Student: How can an antibody cover exposed aromatic and methionine side chains while satisfying the charges and backbone groups around them? That is the problem on this DUF424 family protein from Nitrososphaerota.

The target sequence is: MHVEQNRQSRRLMSEEYAVRKMLYKGSLMVNICDKELLGRTLKEGELEVNISKDYFYEQLMDKEGIIALLKECSIANLVGEKTIENALRLKLASELSIRRIDNVPFLMIFKFTSGY

The starting Fv, with its heavy chain (HC) and light chain (LC) each numbered sequentially, is: VH: EVQLAESGGGLVQPGGSLRLSCAASGFTSEYDFMHWVRQVTGNGLEWVSTIFLFGFTSYSDSVKGRFTVSRENAKNALFLQINGLRAGDTAVYYCARDRVSGPSPLDLWGRGTLVTVSS VL: DIQMTQSPSSLSASLGDRVTITCRASQTIKNYLNWYQQKPGKAPKLLIYGASRLHIGVPSRFSGSGSGTDFTLTISSLQPEDFATYYCQQDLEPPTLTFGQGTRLEIK

Folding the sequences together gives this model.
């Protein structure tokens, strides 16, 4: 009992990313955010965004899982420092493309013309 | 019931500015991609701009630097600031919904608002 | 940029006719092609998406076919409400959209 509970707790702790996969016109689109951001409303001037479970949460994934999705997808909508760090390491976008709202980073990636 | 309504068109001098609005009703537009498309009288449709999630935007080359699209989620509304207007910008301006969660693109259009730039 | 060319620019047809309109892309767009109908003074209406899929509420006399660079919109038996202008549009390459120049279908 303790071994199985500890193993599941470690897996849940390593699953730091909320993920939803969807099809946008037949192409894979992934919505990924740092899990602690789910449900938050962010505001900067007239811009107000809600990090909705409906758009970001189908399952939790670990770092290895989201890296596979980032390589596979055609479109990525990314929220949070941890999530975006993975895309930068993969060189899928530059830091200049990041938009910050209430100090939370946002990044949108389109891959269609890149051959993926 | 589900509809888009554009407003803010009118007659303007060359070099002038207008702010077009697109009000969404019967649905929440925050997580949809929203487009501005224009049509010169008697001519075809021309894409103008898109606003994506979180304020990310794209513009056609013909309007870059002059037009700014924005979204106010609290108002469920889309806006297009159009500056440095020229005769070639005279058109009916439509907003259109591109539902991200559905299979159909540009499935909802407003009736349009006319912008006339005096020559 | 991907350019979309429609043929013909206009045509005249009688009720009950089978009508075919074509759209050619300057490079492959796979099946990322949509068709719209527009009547005078009104906004465009989506007819077909993904080259061949009917949008909800569109009559079955409308059909689309093609992939790659060559696409066809067909009206199997022309009705009075079908006299309009038809546009194709590609959406392979977001963040941009490209429309064809349109085909005006008139009553003979």
């Amino acid at each position: 009992m303790h071994v199985e509970q500890n193993r599941q707790s470690r897996r849940l702790m390593s699953e730091e990313y909320a993920v939803r996969k969807m099809l946008y016109k037949g192409s894979l689109m992934v919505n990924i955010c740092d899990k602690e951001l789910l449900g938050r409303t962010l505001k900067e001037g007239e811009l107000e965004v809600n990090i909705s479970k409906d758009y970001f949460y189908e399952q939790l994934m670990d770092k290895e899982g989201i890296i596979a999705l980032l390589k596979e997808c055609s479109i990525a909508n990314l929220v949070g420092e941890k999530t975006i760090e993975n895309a930068l390491r993969l060189k899928l976008a530059s830091e200049l493309s990041i938009r910050r709202i209430d100090n939370v980073p946002f990044l949108m990636i389109f891959k269609f013309t890149s051959g993926y | 019931e589900v509809q888009l309504a554009e407003s803010g068109g009118g007659l303007v001098q060359p070099g002038g500015s207008l702010r077009l609005s697109c009000a969404a009703s019967g649905f929440t537009s925050e997580y949809d991609f929203m487009h501005w498309v224009r049509q010169v009288t008697g001519n075809g449709l021309e894409w103008v701009s898109t606003i994506f999630l979180f304020g990310f935007t794209s513009y056609s080359d013909s309007v870059k630097g002059r037009f700014t699209v924005s979204r106010e989620n609290a108002k469920n509304a889309l806006f297009l600031q159009i500056n440095g207007l020229r005769a070639g910008d005279t058109a009916v301006y439509y907003c259109a919904r591109d539902r991200v969660s559905g299979p159909s693109p540009l499935d909802l259009w407003g009736r349009g608002t006319l912008v006339t730039v005096s020559s | 940029d991907i350019q979309m060319t429609q043929s013909p620019s206009s045509l005249s047809a009688s009720l009950g006719d089978r009508v075919t309109i074509t759209c050619r892309a300057s490079q492959t767009i796979k099946n990322y092609l949509n068709w719209y109908q527009q009547k005078p003074g009104k906004a465009p209406k989506l007819l077909i998406y993904g080259a061949s899929r009917l949008h909800i509420g569109v009559p079955s006399r409308f059909s689309g076919s093609g992939s790659g660079t060559d696409f066809t919109l067909t009206i199997s038996s022309l009705q009075p409400e079908d006299f309009a202008t038809y546009y194709c549009q590609q959406d392979l390459e977001p963040p941009t959209l490209t429309f064809g120049q349109g085909t005006r279908l008139e009553i003979k």

Tutor: The structures are modeled, and every effect on binding is an estimate untested by experiment. Each step is compared with the parent sequence, the best design so far.

Student: The first step pairs HC F54G with HC F56Y. HC F54 lies against target V49, F56, V79 and F106, and HC F56 against target R99 and F106 through M108. Is affinity intact?

Tutor: Predicted affinity actually increases, and this becomes the parent sequence. HC Y56 keeps those contacts and hydrogen-bonds to the target's S97 backbone, while HC G54 only grazes its surroundings. The pose shifts, so the hydroxyl, the removed bulk or both could be responsible.

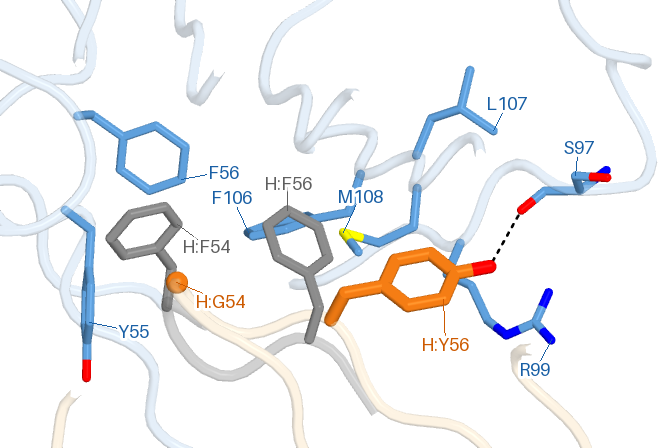
HC F56Y and F54G near target Y55, F56, S97, R99 and F106 through M108, with the old binder overlaid on the new pose, old side chains gray, new ones orange and target residues blue. Only one of the repeated predictions is pictured each time, with dashes for its possible hydrogen bonds; the text counts only contacts that most of the models share.

Student: HC Y31 rests on target D54 and Y55, and HC F52 on target M108 and F110. What do HC Y31N and F52L do to the interaction?

Tutor: They loosen it greatly in the prediction, so the parent sequence stays. No reliable pose emerges. Losing two rings may leave too little hydrophobic contact, but I cannot apportion the blame.

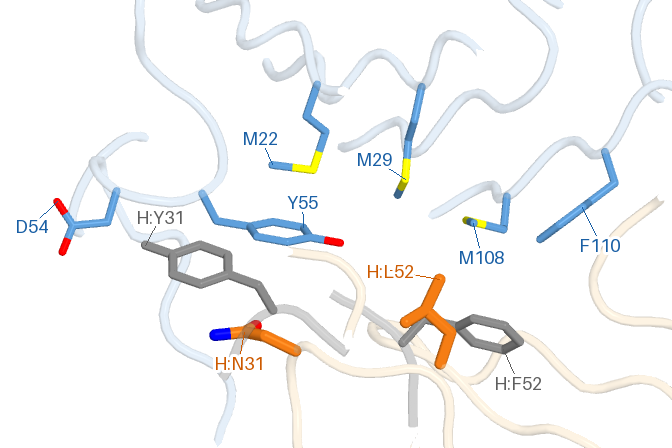
HC F52L and Y31N with target M22, M29, D54, Y55, M108 and F110.

Student: HC T57 grazes target R99, HC G102 bonds through its backbone to target K25, and LC L92 rests on target F112. How do HC T57I, HC G102R and LC L92M alter recognition?

Tutor: Predicted recognition is about unchanged, and none is kept. HC I57 reaches target L47, but HC R102 only brushes target K25, and LC M92 target T113. Gains and losses may cancel.

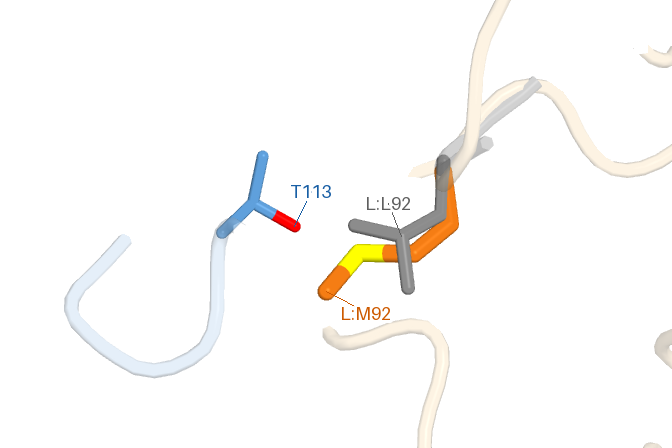
LC L92M beside target T113, with the old binder overlaid on the new pose.

Student: Does HC T57E alone, replacing that light contact with target R99, leave affinity intact?

Tutor: No, predicted affinity drops sharply, and the edit is discarded. The glutamate forms a salt bridge with target R99, but the pose shifts, and HC F33 and F52 lose target M29 and F110 respectively. The bridge perhaps comes at the expense of that packing.

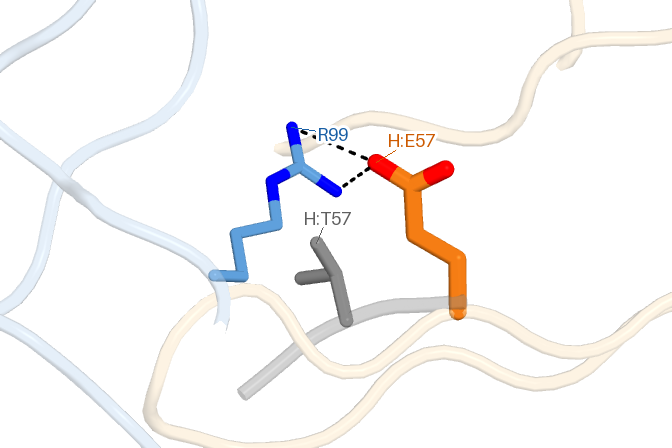
HC T57E beside target R99.

Student: LC Y32 lies against target F112 and Y116 and hydrogen-bonds to the target's S114 backbone. Tell me what LC Y32K does.

Tutor: It loosens the modeled interaction, so tyrosine stays. Lysine finds no lasting contact and the pose moves. A flexible cation is probably a poor substitute for a ring among these aromatics.

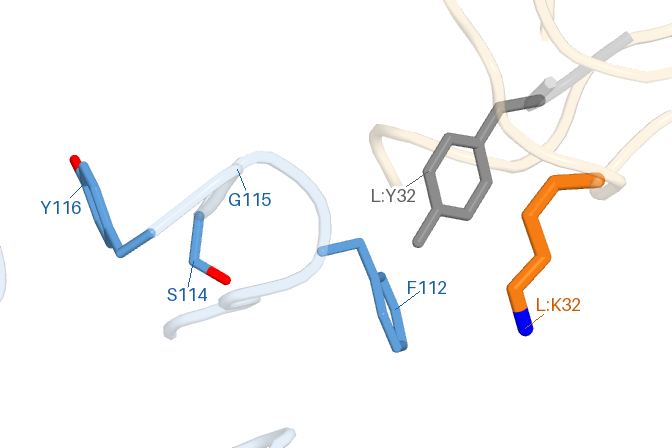
LC Y32K with target F112, S114, G115 and Y116.

Student: Next come HC Y31F, F33L and G54R. HC Y31 contacts target D54 and Y55, HC F33 covers target Y24, M29 and F110, and HC G54 skims target V49, Y55, F56, N77 and F106. How does recognition change?

Tutor: It is predicted to worsen greatly, with no dependable pose, and the parent sequence stands. Arginine may be hard to fit into that largely hydrophobic spot, though either other edit could contribute.

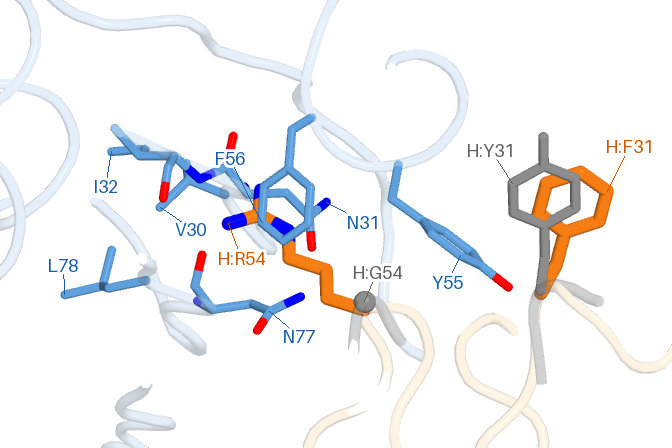
HC G54R and Y31F overlaid on the earlier pose, near target I32, Y55, F56, N77 and L78.

Student: HC E30 sits near target D54, touching target Y55 and bonding to it through the backbone. Does affinity survive HC E30R?

Tutor: Computed affinity actually rises, giving a new parent sequence. Arginine keeps the backbone bond and forms a salt bridge with target D54. Turning repulsion into attraction is the likely reason.

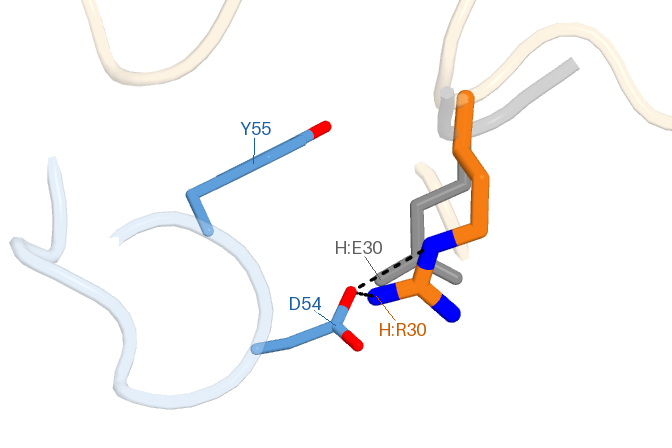
HC E30R with target D54 and Y55.

Student: HC Y31 now hydrogen-bonds to target D54 and leans on target Y55. What does HC Y31N do by itself?

Tutor: Nothing notable; the predicted interaction holds, and the edit is not adopted. Asparagine only brushes target R20 and Y55, so the ring seems dispensable here. That casts suspicion on HC F52L in the earlier pair, although the parent sequence differed.

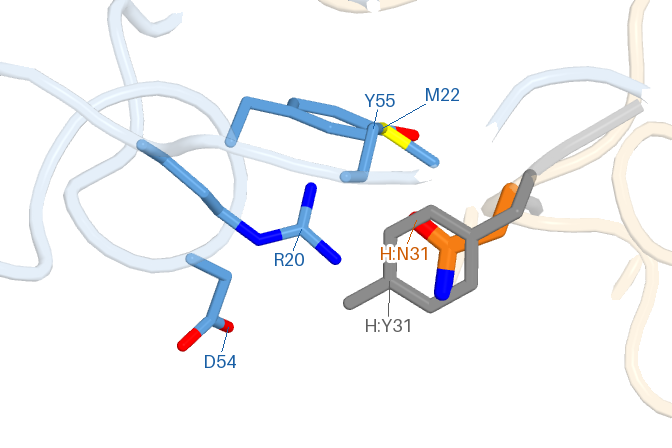
HC Y31N with target R20, M22, D54 and Y55.

Student: LC K30 hydrogen-bonds to the target's F112 backbone, LC L92 now just grazes that residue, and LC P95 grazes target F110. How do LC K30Y, L92R and P95A affect recognition?

Tutor: Modeled recognition improves, and all three enter the parent sequence. LC Y30 rests on target T113, LC R92 both lies against target F112 and bonds to its backbone, and LC A95 remains marginal. Closer coverage of the target's tail may explain the gain, but no edit is isolated.

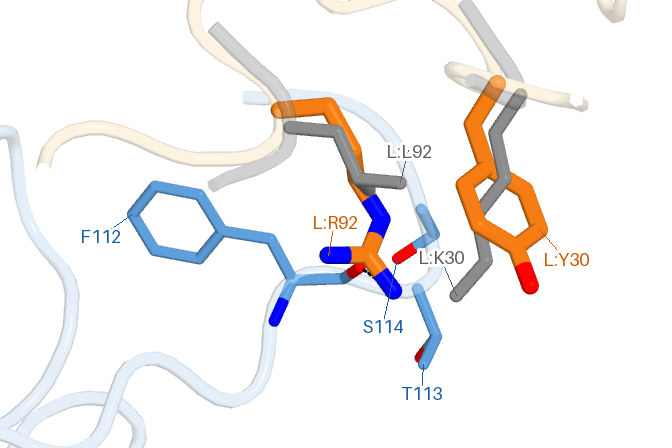
LC K30Y and L92R with target F112, T113 and S114.

Student: LC N31 touches target G115 and hydrogen-bonds to its backbone. Is affinity preserved with LC N31D?

Tutor: Yes, predicted affinity is intact, though asparagine is retained. Aspartate makes no persistent contact, suggesting that this bond contributes little.

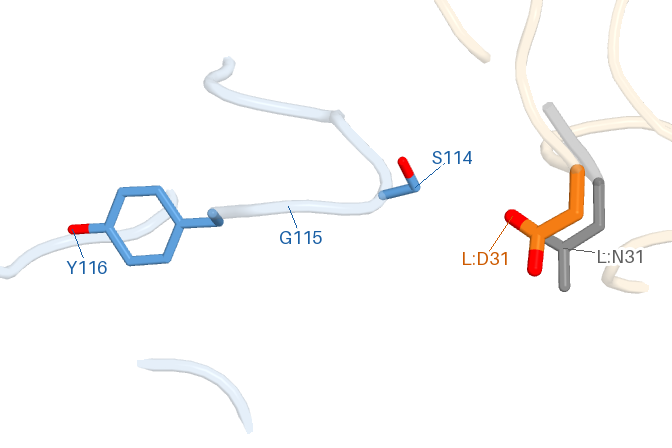
LC N31D with target S114, G115 and Y116.

Student: HC T57 still skims target R99. What does HC T57D do to the interaction?

Tutor: It holds in the model, and threonine stays. Aspartate bridges to target R99, while LC Y32 loses its contacts with target S114. Neither acid brings a gain, and the contacts do not settle whether glutamate's length or its different parent sequence made it so costly.

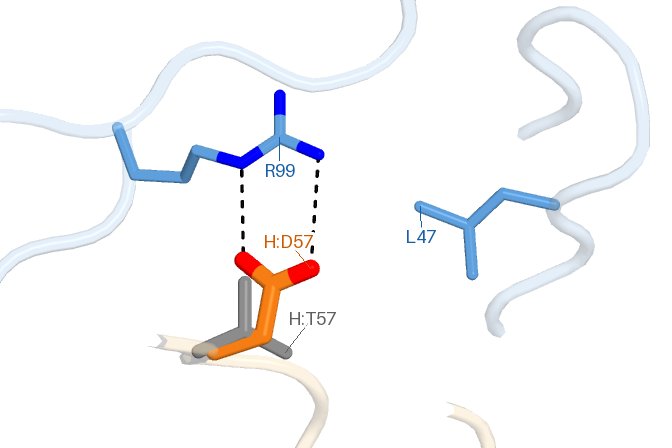
HC T57D with target L47 and R99.

Student: In the current parent sequence, HC Y31 touches target M22, D54 and Y55 and hydrogen-bonds to that aspartate. How does HC Y31N alter recognition here?

Tutor: Predicted recognition is again essentially unchanged, and tyrosine remains. Asparagine merely skims target R20 and Y55. Evidently a residue can make several contacts without being essential.

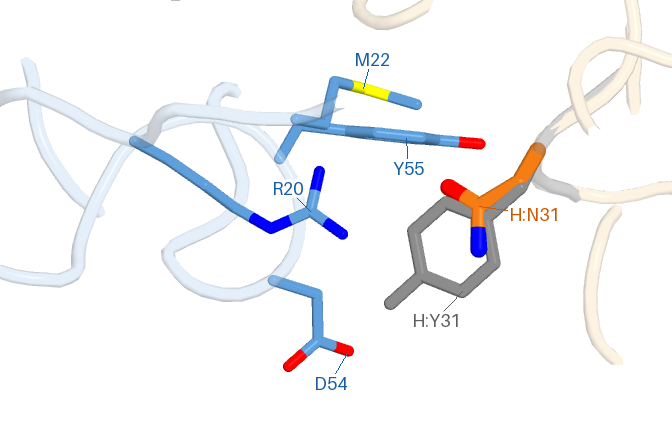
HC Y31N near target R20, M22, D54 and Y55.

Student: HC Y56 bonds to the target's S97 backbone and lies along target R99 and F106 through M108. LC R92 holds target F112 by packing and a backbone bond. Do HC Y56F and LC R92M leave affinity intact?

Tutor: No, expected affinity drops, and neither is kept. HC F56 trades target S97 and R99 for target N77 through V79, and LC M92 hardly reaches target F112. HC D98 also loses target Y24. Both edits remove a hydrogen-bond donor, so either could matter.

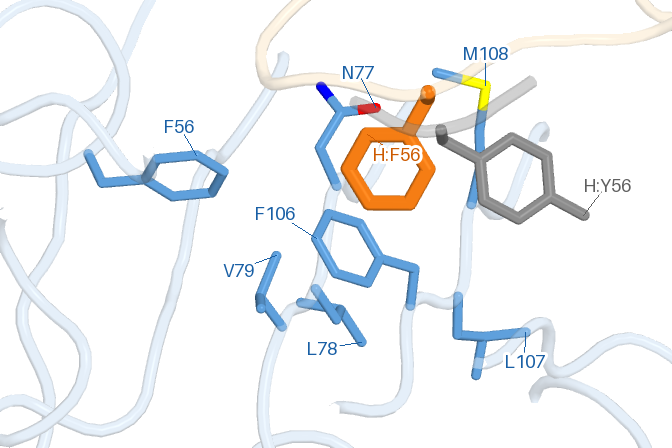
HC Y56F with target F56, N77 through V79 and F106 through M108.

Student: Suppose HC Y56F comes with HC Y31D and LC Y30N instead. HC Y56 and Y31 start with the contacts just described, and LC Y30 rests on target T113. What happens to the interaction?

Tutor: It is predicted to loosen, so the parent sequence is unchanged. HC D31 only grazes target Y55, LC N30 bonds to the target's T113 backbone, and HC F56 again settles against target N77 through V79. Both variants with HC Y56F lose the backbone bond from HC L53 to target N77. The hydroxyl may keep this loop seated, though it is never tested alone.

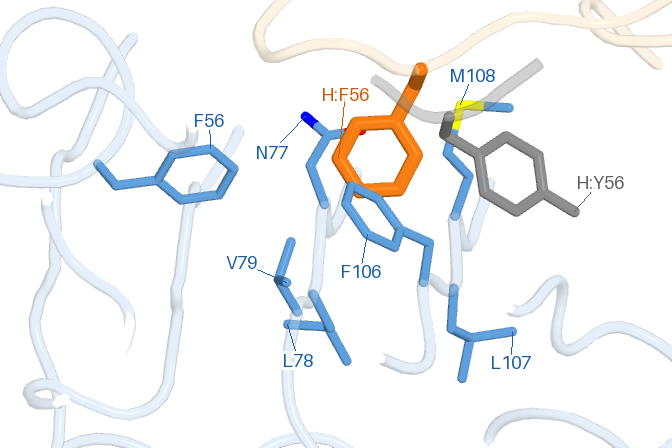
HC Y56F among target F56, N77 through V79 and F106 through M108.

Student: HC V100 rests on target Y24 and shares a backbone-to-backbone hydrogen bond with target K25. How does HC V100I alter recognition?

Tutor: Computed recognition stays about the same, and valine is retained. Isoleucine makes the same contacts, so its extra carbon apparently adds little.

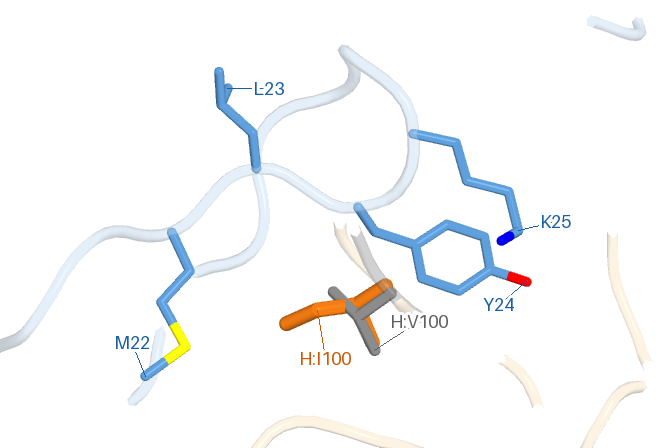
HC V100I with target M22, L23, Y24 and K25.

Student: Which design is best overall?

Tutor: The one carrying HC E30R, F54G and F56Y with LC K30Y, L92R and P95A. It is predicted to bind far better than the start, with a confidently modeled interface.

Its sequence is: VH: EVQLAESGGGLVQPGGSLRLSCAASGFTSRYDFMHWVRQVTGNGLEWVSTIFLGGYTSYSDSVKGRFTVSRENAKNALFLQINGLRAGDTAVYYCARDRVSGPSPLDLWGRGTLVTVSS VL: DIQMTQSPSSLSASLGDRVTITCRASQTIYNYLNWYQQKPGKAPKLLIYGASRLHIGVPSRFSGSGSGTDFTLTISSLQPEDFATYYCQQDREPATLTFGQGTRLEIK

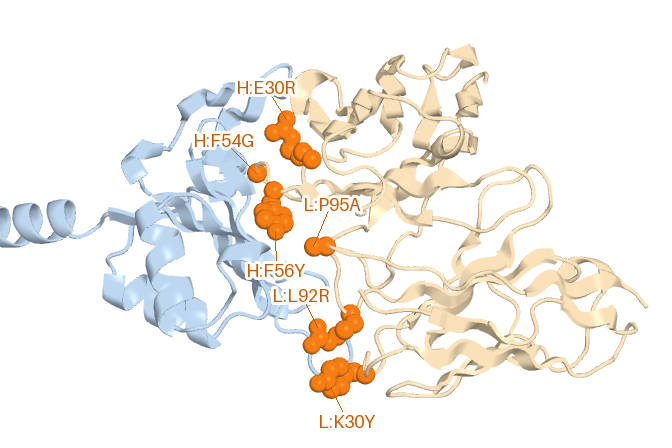
The whole final complex, with the target pale blue, the binder pale orange and side chains that differ from the start as orange spheres.

Student: So what does this target want from a binder?

Tutor: The predictions favor a positive charge at HC 30, facing target D54, and tyrosine at LC 32 against the target's aromatic tail. With less certainty, because these edits come in groups, they favor tyrosine at HC 56 reaching the target's S97 backbone, glycine at HC 54, and phenylalanines at HC 33 and 52 over target Y24, M29, M108 and F110. The same caution applies to tyrosine at LC 30 and arginine at LC 92, beside target T113 and F112. HC D98 and the neighboring backbone hold target Y24 and K25, although that aspartate is never varied.

HC 31, HC 100 and LC 31 tolerate the single edits tried. The predictions argue against an acid at HC 30, lysine at LC 32, glutamate at HC 57 despite its salt bridge, and combinations that strip rings from the hydrophobic center.